# Substitutions in a minibinder against Rab GTPase-binding effector protein 1

Target sequence: MKDKQELEDFIEKSTEDSSHQTSALVLRAQASEILVEELQQSFSQAKRDVQEQMAVLMQARGQVSEELVRLQKDNDRLQGKHNLHVSFQQAEDFILPDTTEVLRELIVKYRENIIHVRTAADHMEEKLKAEKLFLKEQIQAEQCLKRS

Starting binder: SMLEEVEEEVEELEELYKAIKRSFEAMVKDVRERLKELKEEAAEGGEGLDEKIEKFERYSNRSFKEIEESLKDLKKALKEVKEALKKLIEAEAS

Predicted starting complex, target first:
Amino acid sequence: MKDKQELEDFIEKSTEDSSHQTSALVLRAQASEILVEELQQSFSQAKRDVQEQMAVLMQARGQVSEELVRLQKDNDRLQGKHNLHVSFQQAEDFILPDTTEVLRELIVKYRENIIHVRTAADHMEEKLKAEKLFLKEQIQAEQCLKRS
Amino acid sequence: SMLEEVEEEVEELEELYKAIKRSFEAMVKDVRERLKELKEEAAEGGEGLDEKIEKFERYSNRSFKEIEESLKDLKKALKEVKEALKKLIEAEAS
Repeated sequence: MKDKQELEDFIEKSTEDSSHQTSALVLRAQASEILVEELQQSFSQAKRDVQEQMAVLMQARGQVSEELVRLQKDNDRLQGKHNLHVSFQQAEDFILPDTTEVLRELIVKYRENIIHVRTAADHMEEKLKAEKLFLKEQIQAEQCLKRS
Repeated sequence: SMLEEVEEEVEELEELYKAIKRSFEAMVKDVRERLKELKEEAAEGGEGLDEKIEKFERYSNRSFKEIEESLKDLKKALKEVKEALKKLIEAEAS
């Protein structure tokens, strides 16, 4: 009677210890799945941010490219007038204010676009740093769970 | 002058390209480090987790290649703008 009870108590305790170990493994697996999902979400957002910044930069580059084409045409036209009408007509036809004003307006617009793109790039760097710190803290928390 | 202002803007575009490239490279490094850590955890447990990690790794690697190609195209486009500006400056100086 008493020896049978002691054996039953030992079996019950061993079963409880095994169940405890199984529960710990399940919790660790669940924590790891959360980290995978958070990595996926973090990556998707970072990818969108990079793609958006590249699109803004491409647009700004396109605007600068269009301005350079216009400046090239103005330079070719002036060289043509120089070949045909070097003296007084070329000097009087060179109307700096109109061409300069248009270029200034384009440069101001490009600078505003560049400021927006630079601000977005800086924000993305800050966001990635924050996400890296957050995930590092979650990995450390998982490691503490693993030790307990 | 106008050319000097455009030259400054082109330099700003190049700086921005470098910042975007650095942010992308940091993202790639971060994702790969975190994937390595997750693979070590999955080797100790959860079999379904291994498949999920591998699927994400393939997806992220494909995304990395796509963005790398776009960055190369963008760098080439910026280089063409810079070369066009240099030719215009040289033509005006002569």

All structures and binding effects described here are computed predictions, and none was measured experimentally.

## Candidate 1: F56→L

F56→L, in the binder's second helix, is predicted to be strongly deleterious. In the parent, here the starting design, F56 packs against target L39, Q40 and F43. The candidate has no reliable binding pose, suggesting that leucine cannot replace the ring's broad surface.

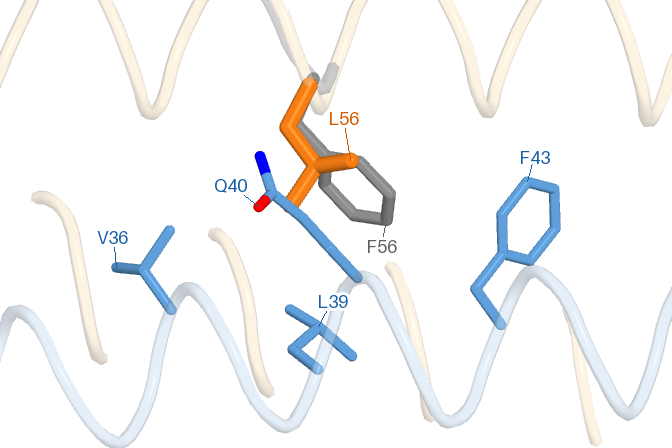
F56→L overlaid on the parent's pose near target L39, Q40 and F43, with the old side chain gray, the new one orange and target residues blue. Throughout, dashed lines are the polar contacts of just the one model drawn; a bond that most other predictions lack is treated as absent in the text.

## Candidate 2: V6→M + E41→K + L78→Q

V6→M + E41→K + L78→Q is also predicted to be strongly deleterious. In the parent, V6 contacts target L68, E41 forms salt bridges with target R28 and K146, and L78 lies against target R61. No dependable pose remains. Charge reversal at 41 could contribute, but the effects cannot be separated.

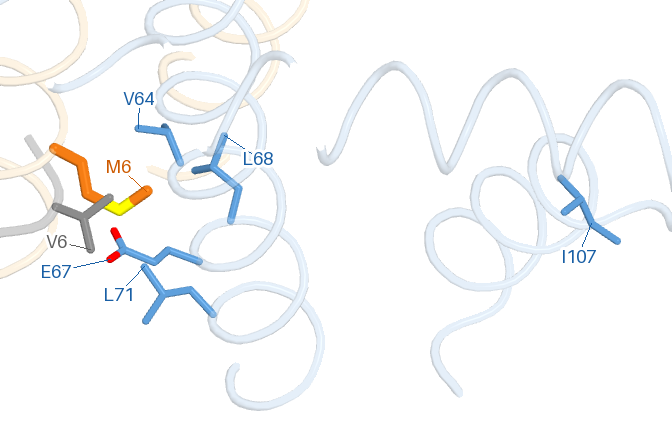
V6→M near target V64, E67, L68 and L71.

## Candidate 3: L49→F

The prediction for L49→F is strongly deleterious. Binder L49, early in the second helix, rests on target S32, E33 and V36. With phenylalanine the placement becomes uncertain, perhaps because the rigid ring is too bulky here.

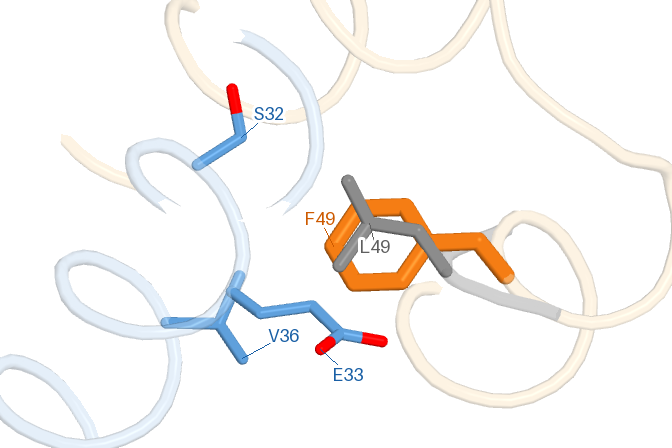
L49→F overlaid on the parent's pose beside target S32, E33 and V36.

## Candidate 4: K52→L + F64→Y + L71→A

Together, K52→L + F64→Y + L71→A are predicted to be highly deleterious. Binder K52 packs on target V36 and pairs with E37, while binder F64 and L71 meet target F43 and M54, respectively. Losing a charge, adding a hydroxyl or trimming a nonpolar side chain could each explain why no clear pose emerges.

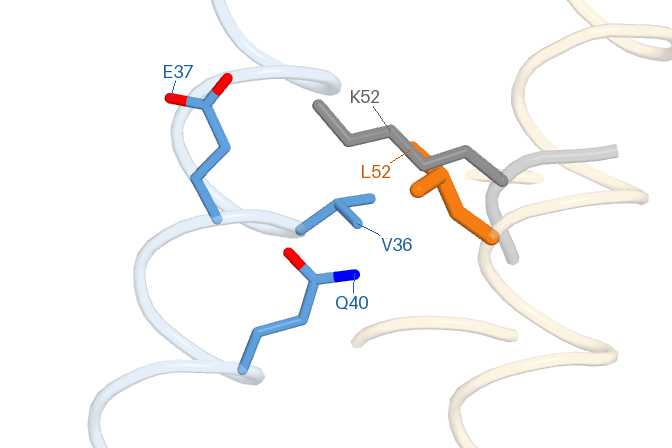
K52→L overlaid on the parent's pose beside target V36, E37 and Q40.

## Candidate 5: V10→A

V10→A, in the first helix, is predicted to be strongly deleterious. Binder V10 only grazes target V64, so its contacts do not explain why the candidate lacks a reliable pose.

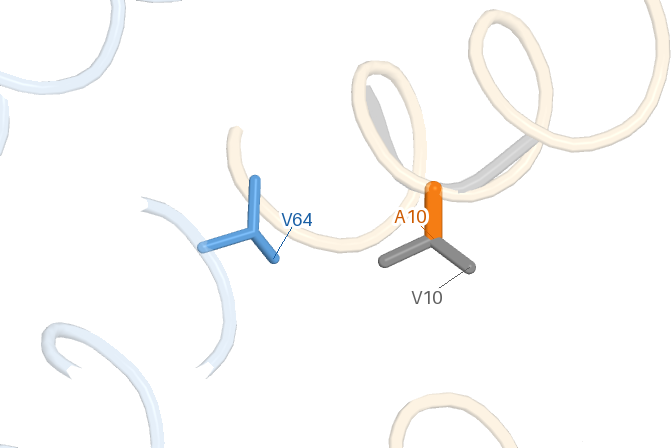
V10→A overlaid on the parent's pose near target V64.

## Candidate 6: S60→A

S60→A is predicted to be beneficial and is carried forward. Both side chains pack against target F43, but alanine favors helix formation and presumably suits the aromatic neighbor better than a hydroxyl does. Elsewhere, binder E9, E12 and L16 gain contacts with target L103, I107 and Y110, respectively.

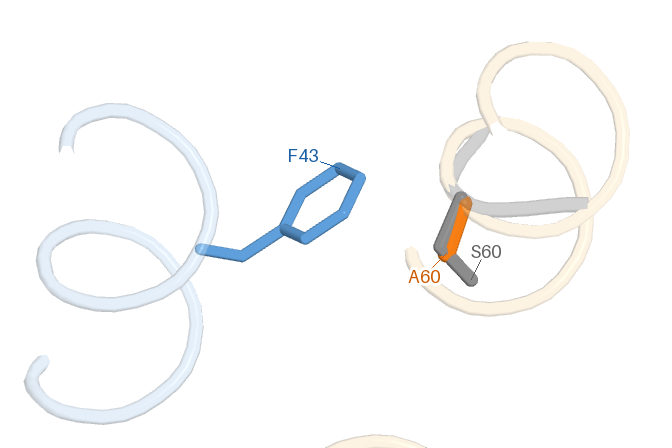
S60→A beside target F43, with the old binder overlaid on the new pose.

## Candidate 7: M2→E

A beneficial effect is predicted for M2→E, and this candidate becomes the parent. Binder position 2 contacts target L71 both before and after, so the contacts offer no explanation. Glutamate may help stabilize the start of the first helix.

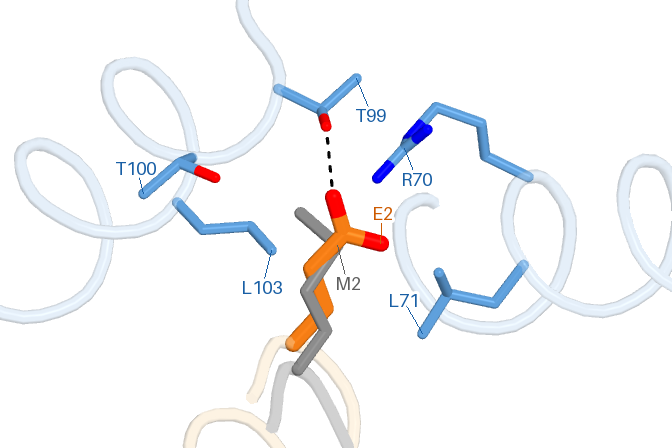
M2→E near target R70, L71 and L103, with the old binder overlaid on the new pose.

## Candidate 8: A77→I

A77→I is predicted to be strongly deleterious. Isoleucine keeps alanine's contact with target R61, but farther along the second helix, binder L88 loses target N75. The branched side chain may disturb how this helix sits.

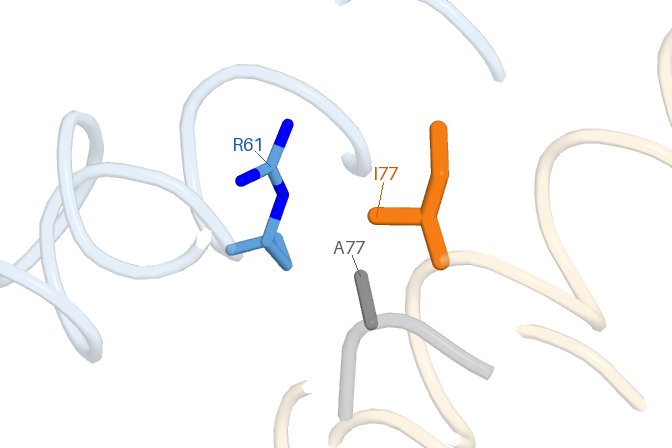
A77→I beside target R61.

## Candidate 9: I20→M

For I20→M, the predicted effect is strongly deleterious. Binder I20 packs on target Q53, M54 and L57, whereas methionine exchanges L57 for Y110. Binder V6 gains target E67, but binder L74 loses target M54. The flexible side chain seems to fit this nonpolar patch less well.

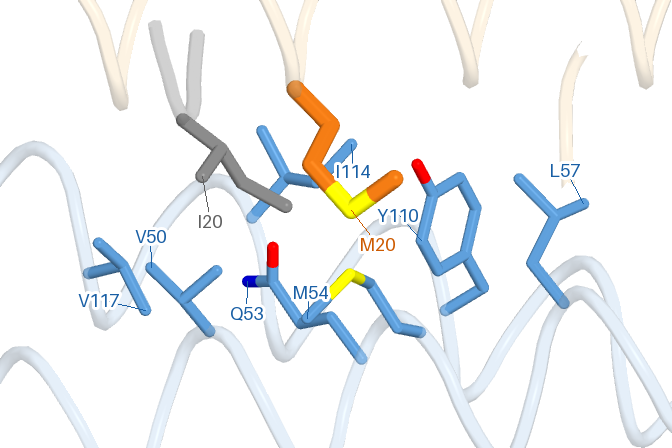
I20→M among target Q53, M54, L57 and Y110.

## Candidate 10: S23→T

S23→T is predicted to be neutral and is not retained. Serine only brushes target V50 and Q53, and threonine adds an equally faint contact with V117, consistent with a peripheral position on the first helix.

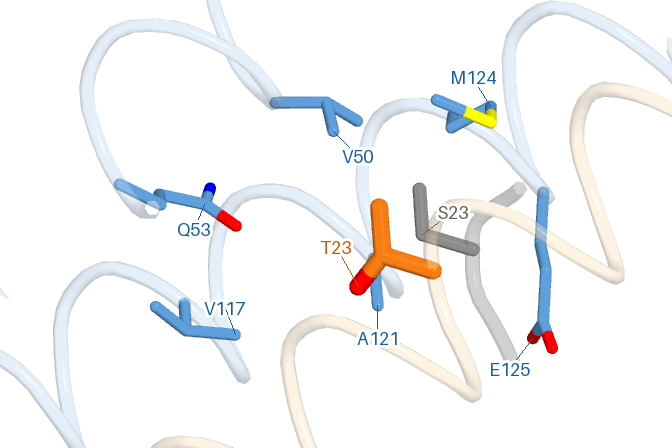
S23→T near target V50, Q53 and V117.

## Candidate 11: E44→L + L74→M + L88→H

The combination E44→L + L74→M + L88→H is predicted to be deleterious. Binder L44 still touches target R28 but cannot form glutamate's salt bridge. M74 preserves contacts with target M54, L57 and M58. H88 keeps target L71, loses N75 and trades packing on Q72 for a hydrogen bond. Binder L49 also loses target S32. The lost salt bridge is a plausible but untested cause.

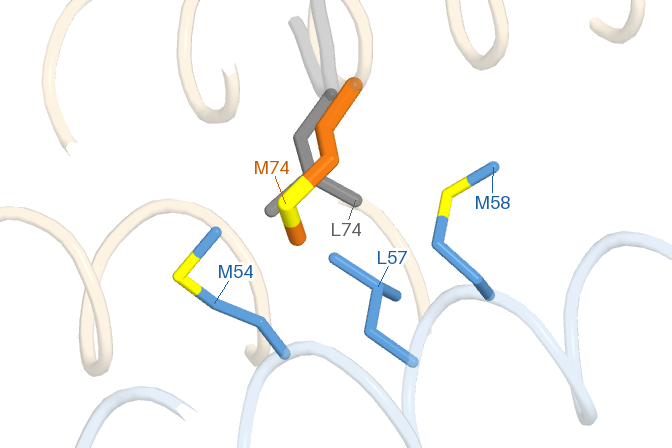
L74→M against target M54, L57 and M58.

## Candidate 12: S63→L

S63→L is predicted to be severely deleterious, and no convincing pose is found. Binder S63 packs against target F43 and K47 and hydrogen-bonds to K47. Leucine removes the hydroxyl and adds bulk, either of which may matter.

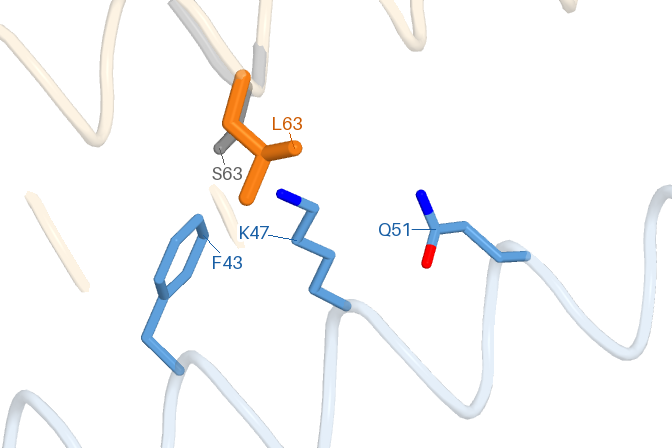
S63→L overlaid on the parent's pose beside target F43, K47 and Q51.

## Candidate 13: E41→S

E41→S is predicted to be strongly deleterious. Binder E41, late in the first helix, forms a salt bridge with target R28. Serine merely skims target S32, and the pose shifts. Together with the earlier lysine candidate, this suggests that negative charge helps position the binder.

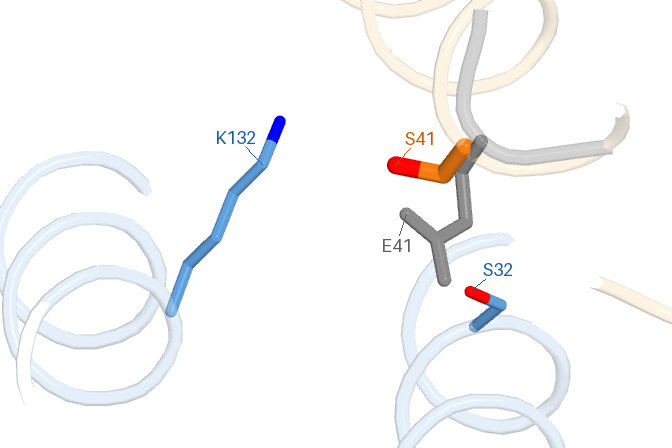
E41→S near target S32 and K132, with the old binder overlaid on the new pose.

## Candidate 14: Y17→R

A strongly deleterious effect is predicted for Y17→R. Both residues contact target L57, but binder L13, a helical turn away, loses target R61. A flexible cation may be a poorer partner for leucine than an aromatic ring.

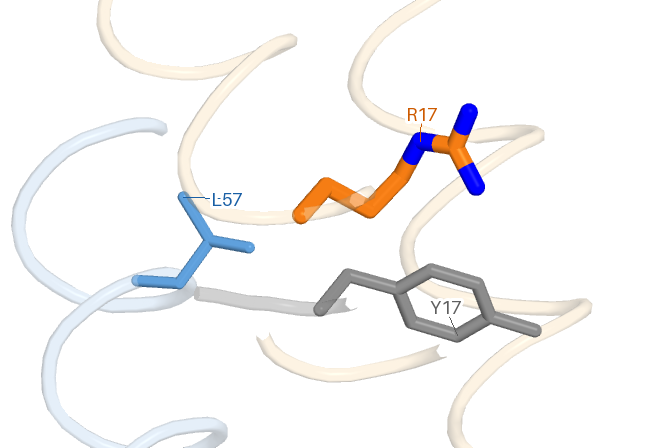
Y17→R beside target L57.

## Candidate 15: E2→D + F56→I + S63→T

E2→D + F56→I + S63→T is predicted to be highly deleterious. No reliable pose remains to show whether binder position 2 still meets target L71, or positions 56 and 63 still flank target F43. As with F56→L, losing the ring may suffice, although these substitutions are not isolated.

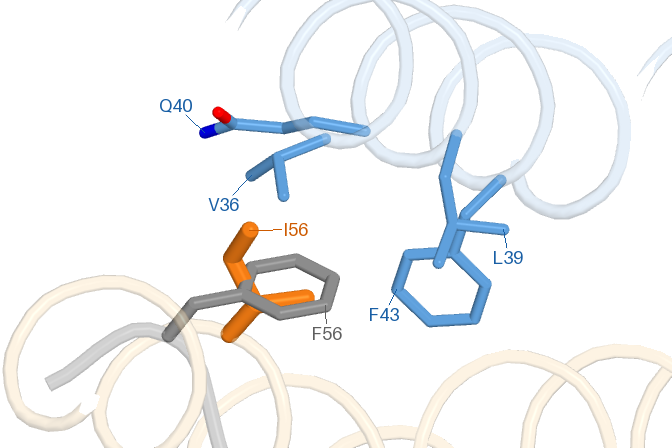
F56→I near target V36, L39, Q40 and F43.

## Candidate 16: L16→F + G48→K + V81→N

L16→F + G48→K + V81→N is predicted to be beneficial, and all three are carried forward. Where binder L16 contacts target L57, phenylalanine also reaches Q53, V56 and L106. Position 48 has no persistent target contact either way. V81 packs on target R61, while asparagine also hydrogen-bonds to its side chain and backbone and reaches S65 and L68.

Binder V6 gains target E67 and L71, binder A84 gains target L68, and binder L88 loses target N75. Broader packing and new hydrogen bonds may both help, but no single substitution can be credited.

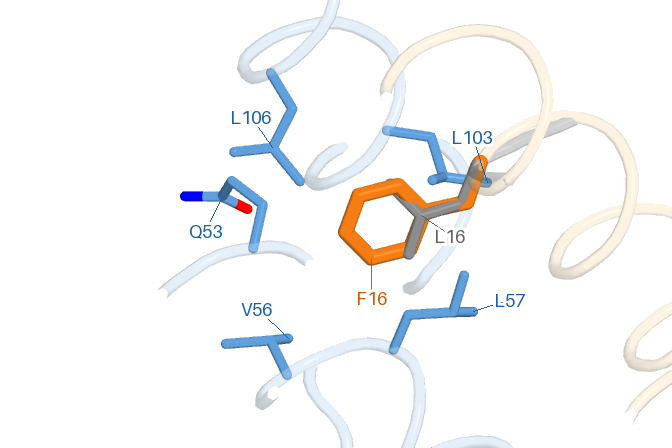
L16→F among target Q53, V56, L57 and L106, with the old binder overlaid on the new pose.

## Candidate 17: S23→A + D50→A + N81→D

The predicted net effect of S23→A + D50→A + N81→D is neutral, so the parent stays. Binder position 23 exchanges faint contacts with target V50, Y110 and I114 for one with M124, and position 50 still makes no steady contact. D81 replaces the hydrogen bonds to target R61 with a salt bridge and loses S65, while binder A84 and L88 lose target L68. Gains and losses may offset each other.

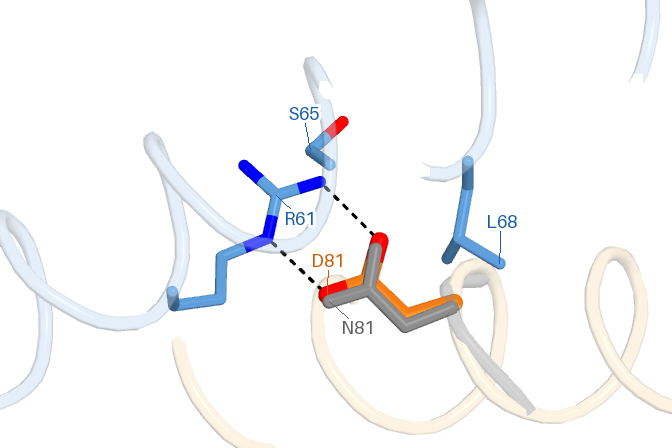
N81→D near target R61, S65 and L68, with the old binder overlaid on the new pose.

## Final design: M2→E + L16→F + G48→K + S60→A + V81→N

Candidate 16 is the best overall, with a confidently modelled interface and much better predicted binding than the starting design.

Final sequence: SELEEVEEEVEELEEFYKAIKRSFEAMVKDVRERLKELKEEAAEGGEKLDEKIEKFERYANRSFKEIEESLKDLKKALKENKEALKKLIEAEAS

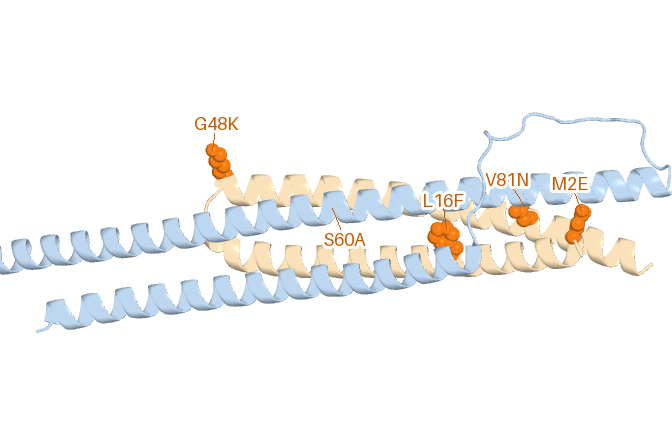
The final complex, with the target pale blue, the binder pale orange and side chains that differ from the start as orange spheres.

## What the predictions favor

The predictions favor two binder helices lying along the target's long helix, from R28 to Q72. Target F43 is surrounded by binder M27, V31, F56, Y59, A60, S63 and F64. The preferred side chains here are an aromatic ring at 56, alanine at 60 and serine at 63, which hydrogen-bonds to target K47.

The patch around target M54 and L57 takes nonpolar or aromatic residues: binder L13, F16, Y17, I20, I67, L71 and L74. Farther along, binder V6, A84, L85 and L88 cover target L68.

Polar partners suit the target's charges. Acidic residues at binder 41 and 44 are favored near target R28, although only E44 retains that salt bridge in the final model. Binder K52 pairs with target E37, and either asparagine or aspartate at binder 81 engages target R61, each tested only in combination. Glutamate is preferred to methionine at binder position 2, while position 23 tolerates small replacements.

On the binder, the predictions argue against adding bulk at 49, 63 or 77, shrinking V10, removing the ring at 17 or 56, placing methionine at 20, or losing the negative charge at 41.